# Mutating a nanobody against TusB

The target was the bacterial sulfurtransferase complex subunit TusB.

Target sequence: MLHIVNKSATERSSLESCLRMATKGSAVLLIEDAVYAATNGNAAAAKIQAAAADLKIYALGPDLAARGMAGRVLDGVNVVDYGGFVDLVAEHSNCQSWL

Starting nanobody, numbered sequentially along the chain: QVQLQESGGGLVQAGESLRLSCAASGGTSDLYLMGWFRQAPGKEREFVASILWSDGSTYAMDFVKGRFTISRDNSKNTLYLQMNSLKPEDTAVYYCAAITERPGYPGYEIYLYWGQGTQVTVSS

Every structure and effect on binding described here was computed, not measured.

## S50→F and E109→Q

S50→F with E109→Q was predicted to weaken binding. The binder's S50, in CDR2, had only grazed target Y82, and E109 in CDR3 had no stable partner. The mutant could not be placed reliably, leaving the cause unclear.

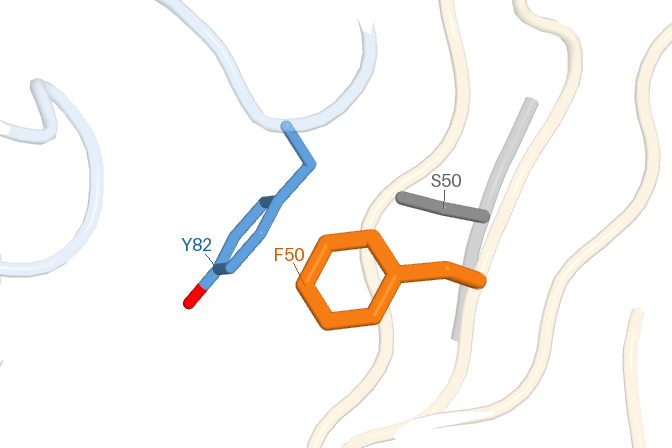
S50→F beside target Y82, with the old side chain gray, the new one orange and the target blue. Each close-up shows one of several predicted models, with close polar atoms joined by dashes; some don't hold up in repeat predictions, and the text doesn't count them.

## Y32→R, Y59→K and P106→H

When Y32→R, Y59→K and P106→H were introduced, predicted binding fell sharply. The binder's Y32 had rested on target F85, Y59 on target D81 and Y82, and P106 had brushed target Q96. No dependable pose emerged, but charged chains may be poor substitutes for rings against aromatic partners.

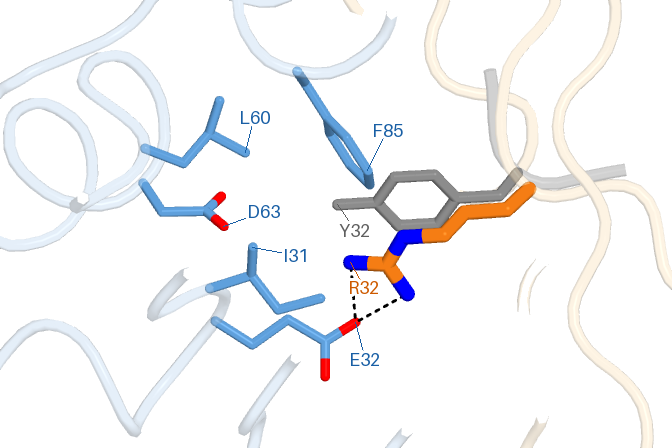
Y32→R with target I31, E32, L60, D63 and F85.

## I99→F and P106→Y

Two CDR3 mutations, I99→F and P106→Y, greatly weakened modelled binding. The binder's I99 had packed against target F85 and V86. Either new ring might have been too bulky, though the complex was too uncertain to tell.

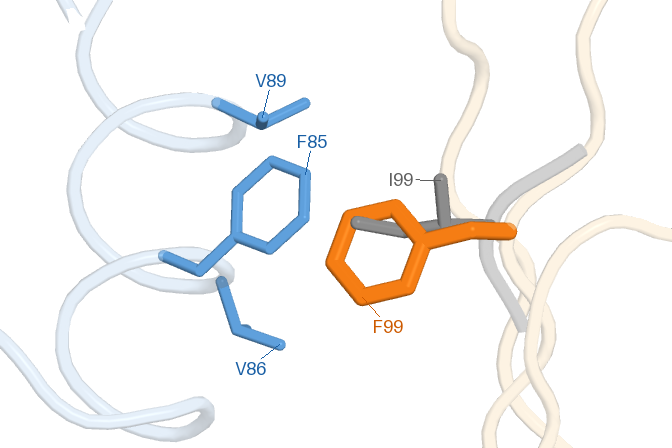
I99→F with target F85, V86 and V89.

## I99→L and P106→G

I99→L with P106→G was predicted to improve binding, and this mutant became the baseline. The new leucine kept target F85 and V86 and also reached V89, while the binder's I110 gained target F85. G106 merely skimmed target S97. Leucine's shape may suit this hydrophobic helix face, and glycine may free the loop, but neither was tested alone.

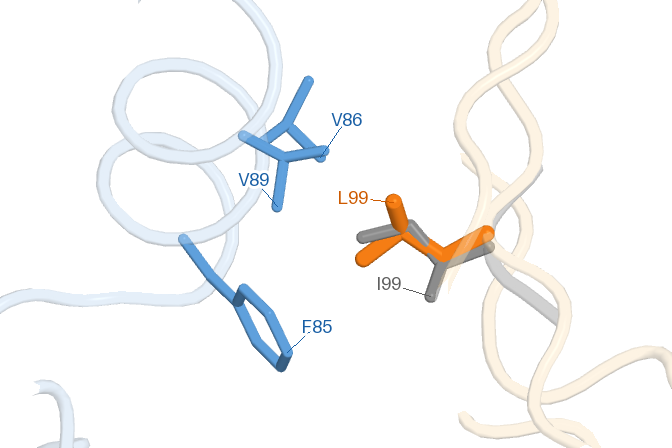
I99→L with target F85, V86 and V89.

## L52→F and G106→R

With L52→F and G106→R in the binder, predicted binding dropped steeply. L52, in CDR2, had leaned on target Y82, and G106 lay near the target's C-terminal strand. Both replacements added bulk, but no credible pose showed whether that mattered.

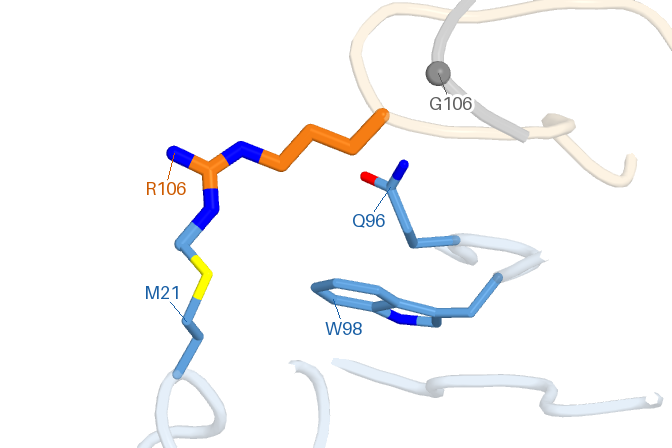
G106→R with target M21, Q96 and W98.

## G106→P and L112→W

The CDR3 pair G106→P and L112→W made computed binding much weaker, with no settled pose. The binder's L112 had nestled against target V86, V89 and A90. Proline had been accommodated in the starting design, so suspicion leans toward the large tryptophan.

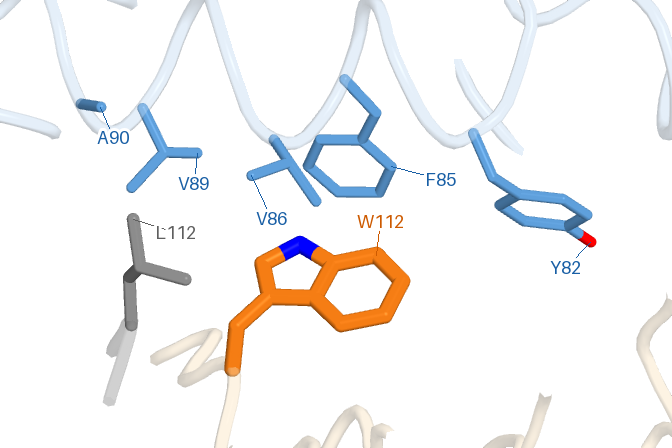
L112→W with target Y82, F85, V86, V89 and A90.

## Y32→F, L52→I and Y59→D

Y32→F, L52→I and Y59→D were predicted to weaken binding severely. The binder's Y32 had contacted target F85, while L52 and Y59 both met target Y82. The mutant's placement was uncertain, though aspartate might have been unwelcome near target D81.

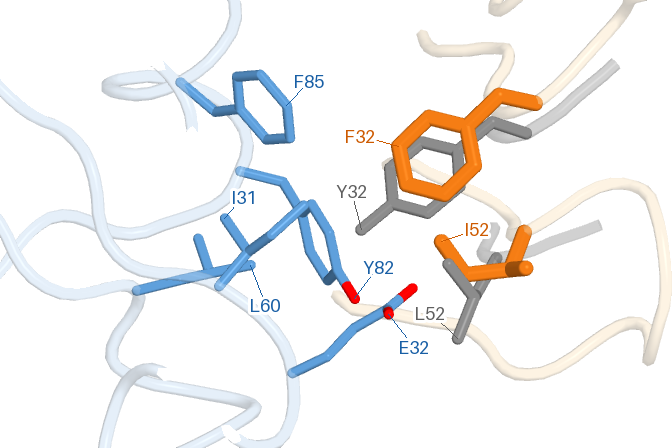
Y32→F and L52→I with target I31, E32, L60, Y82 and F85.

## L33→F, S50→T and Y108→R

When L33→F, S50→T and Y108→R went in, predicted binding weakened. In CDR1, F33 extended leucine's contact with target Y82 to F85 and V86, and T50 also met target Y82. R108 kept tyrosine's hydrogen bond involving the backbone at target S97 and formed a salt bridge with target E32, but let go of target I4. Meanwhile, the binder's L99 lost target V86 and V89, and I110 lost target F85, which may have outweighed the gains.

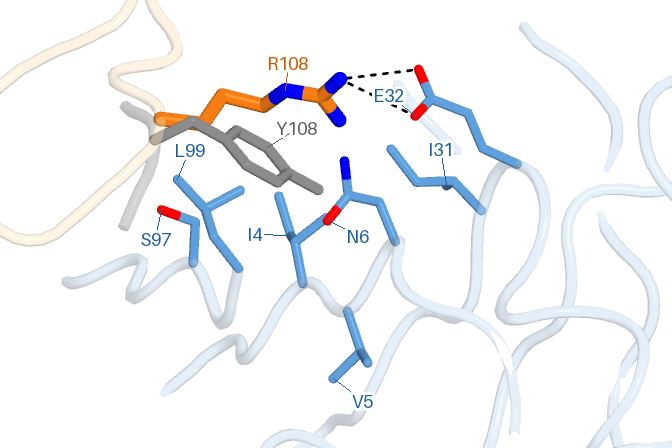
Y108→R with target I4, V5, N6, I31, E32, S97 and L99.

## Y32→L, S50→D and G107→R

One mutation per CDR, Y32→L, S50→D and G107→R, greatly reduced predicted binding. The binder gave up the ring that met target F85, and acquired charges near target Y82 and where G107 had skirted target S97 and L99. Without a trustworthy pose, the cause stayed open.

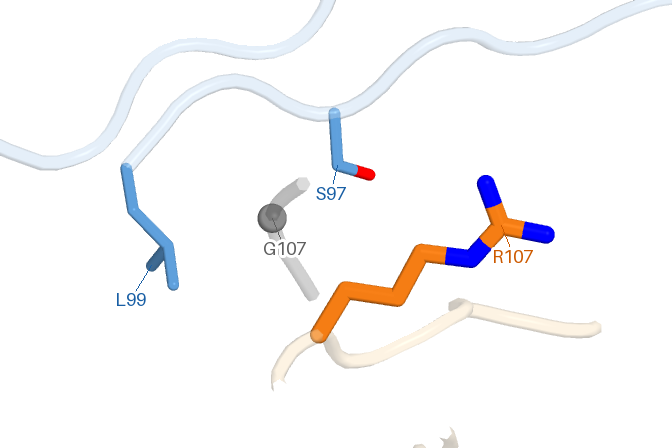
G107→R, laid onto the earlier design's pose, with target S97 and L99.

## Y32→Q and Y108→F

Y32→Q with Y108→F was predicted to weaken binding substantially. The binder's Y108 had lain against target I4, N6 and S97. Phenylalanine retains that ring, whereas glutamine removes the one facing target F85. That makes Y32→Q a plausible cause, although no reliable complex supported it.

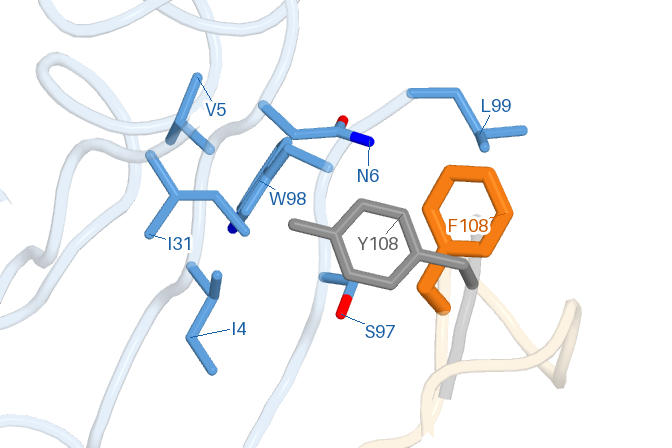
Y108→F with target I4, V5, N6, I31, S97, W98 and L99.

## Y32→F, L33→Y and S50→V

Once Y32→F, L33→Y and S50→V were introduced, modelled binding declined. The binder shifted, and F32 met target I31 instead of F85. Y33 contacted target Y82 and F85, and V50 settled against target Y82, but the binder's L52 lost target Y82 and its L99 lost target V86. The larger residues may have displaced existing packing.

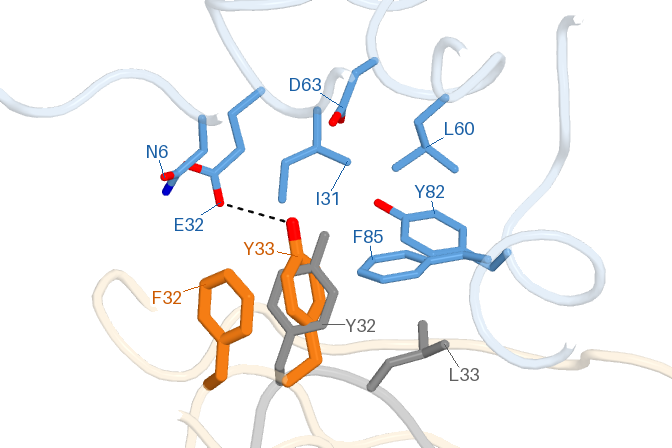
L33→Y and Y32→F with target N6, I31, E32, L60, D63, Y82 and F85.

## E101→L, G107→E and Y108→E

Three CDR3 mutations, E101→L, G107→E and Y108→E, greatly strengthened predicted binding and gave a new baseline. The binder's E101 had sat near target E32, an unfavorable meeting of negative charges. L101 instead packed against target F85 and L99. E107 reached target N94, while E108 kept none of tyrosine's contacts.

The binder's G104 and G106 now made backbone hydrogen bonds to target S97, G104 also paired with the backbone of target L99, and Y105 rested on target W98. Charge relief and this new grip on the target's tail probably outweighed some lost packing on target F85 and V86, though no single mutation can take the credit.

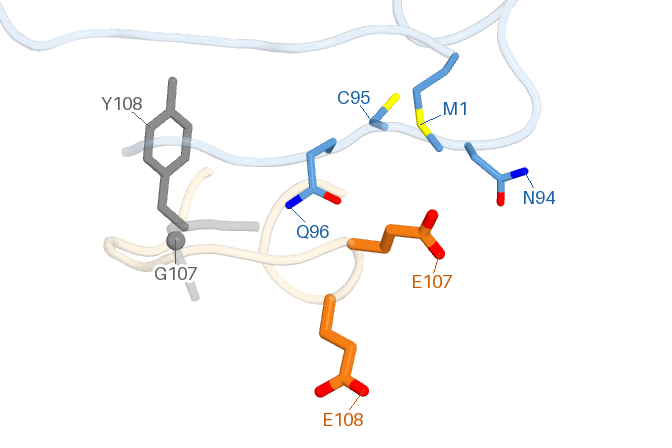
Y108→E and G107→E, with the old binder laid onto the new pose, beside target M1, N94, C95 and Q96.

## L101→I and G106→Y

L101→I with G106→Y was predicted to weaken binding sharply. I101 only brushed target I31, giving up target F85 and L99. Y106 lost glycine's backbone bond to target S97, and the binder's G104 and Y105 also let go of the tail. The loop may depend on leucine's shape, glycine's flexibility or both.

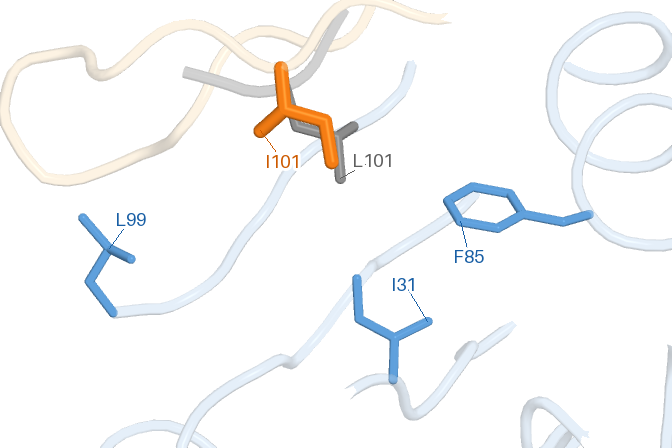
L101→I with target I31, F85 and L99.

## R102→T and Y111→K

When R102→T and Y111→K were introduced into CDR3, predicted binding improved, and both were carried forward. T102, like the arginine, barely reached target S97 and L99, and neither residue at 111 had a lasting partner. The contacts did not explain the gain.

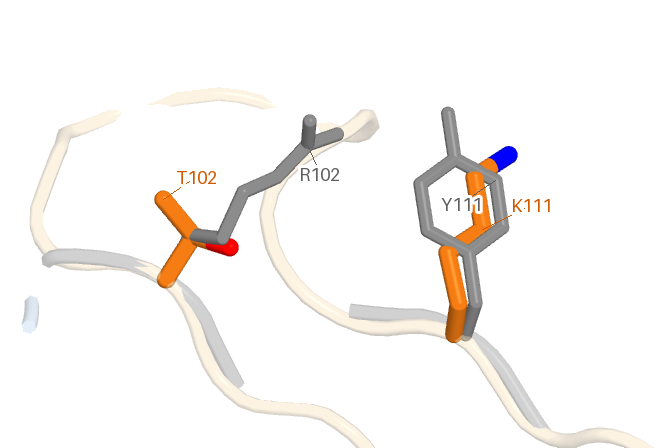
R102→T and Y111→K, with no target residue close enough to draw.

## L52→I and G104→T

A CDR2 and CDR3 pair, L52→I and G104→T, left computed binding far weaker. I52 still met target Y82, but T104 lost glycine's hydrogen bonds to target S97 and L99. The binder's L101 and Y105 also lost their packing. Branched threonine may resist the backbone shape that glycine allowed.

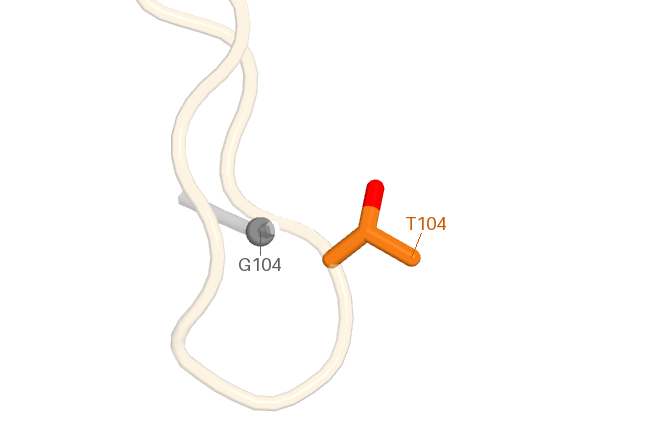
G104→T, with the old binder laid onto the new pose and no target residue close enough to draw.

## S50→N and G106→S

S50→N with G106→S was predicted to weaken binding greatly. N50 gained packing on target Y82, but S106 lost the backbone bond to target S97 and only grazed Q96. The binder's G104 lost target L99, L101 lost target F85, and framework F37 lost target G83. Even a small side chain at 106 may disturb the loop.

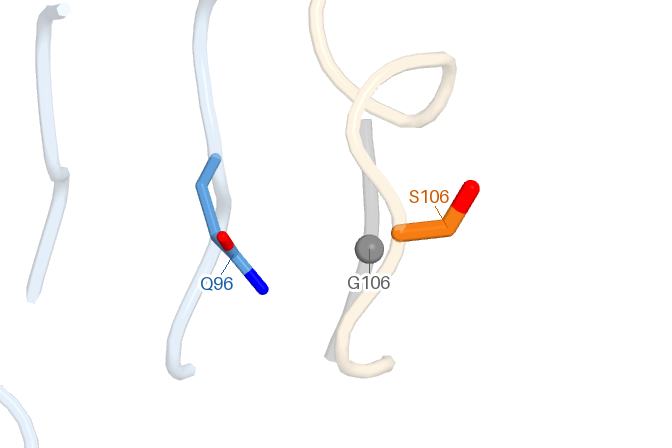
G106→S with target Q96.

## What TusB wants from a binder

The best design carried I99→L, E101→L, R102→T, P106→G, G107→E, Y108→E and Y111→K. Its interface was confidently modelled, and its predicted binding was far better than the starting nanobody's.

Final sequence: QVQLQESGGGLVQAGESLRLSCAASGGTSDLYLMGWFRQAPGKEREFVASILWSDGSTYAMDFVKGRFTISRDNSKNTLYLQMNSLKPEDTAVYYCAALTLTPGYGEEEIKLYWGQGTQVTVSS

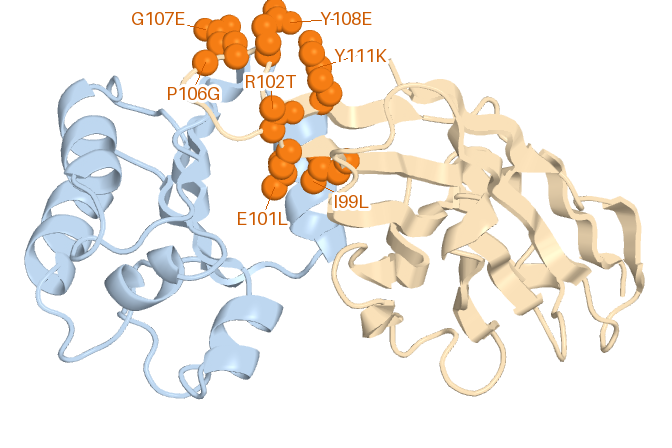
The final complex, with the target pale blue, the binder pale orange and the mutated side chains as orange spheres.

The predictions favor hydrophobic cover for the target helix bearing Y82, F85, V86 and V89. The binder supplies it with aliphatic L33, L52, L99, L101, I110 and L112, and aromatic Y32, F37, F47, Y59 and W114. Framework R45 adds a salt bridge to target D87.

They also favor a CDR3 that follows the target's tail, with G104 and G106 making backbone hydrogen bonds, Y105 against target W98, and E107 hydrogen-bonded to target N94.

The predictions argue against a negative charge at binder position 101, near target E32, against replacing the glycines at 104 and 106, and against large rings at 33, 99 or 112. Every mutant that replaced the binder's Y32 or S50 also fared worse. All these mutations came in combinations, so each preference remains an inference.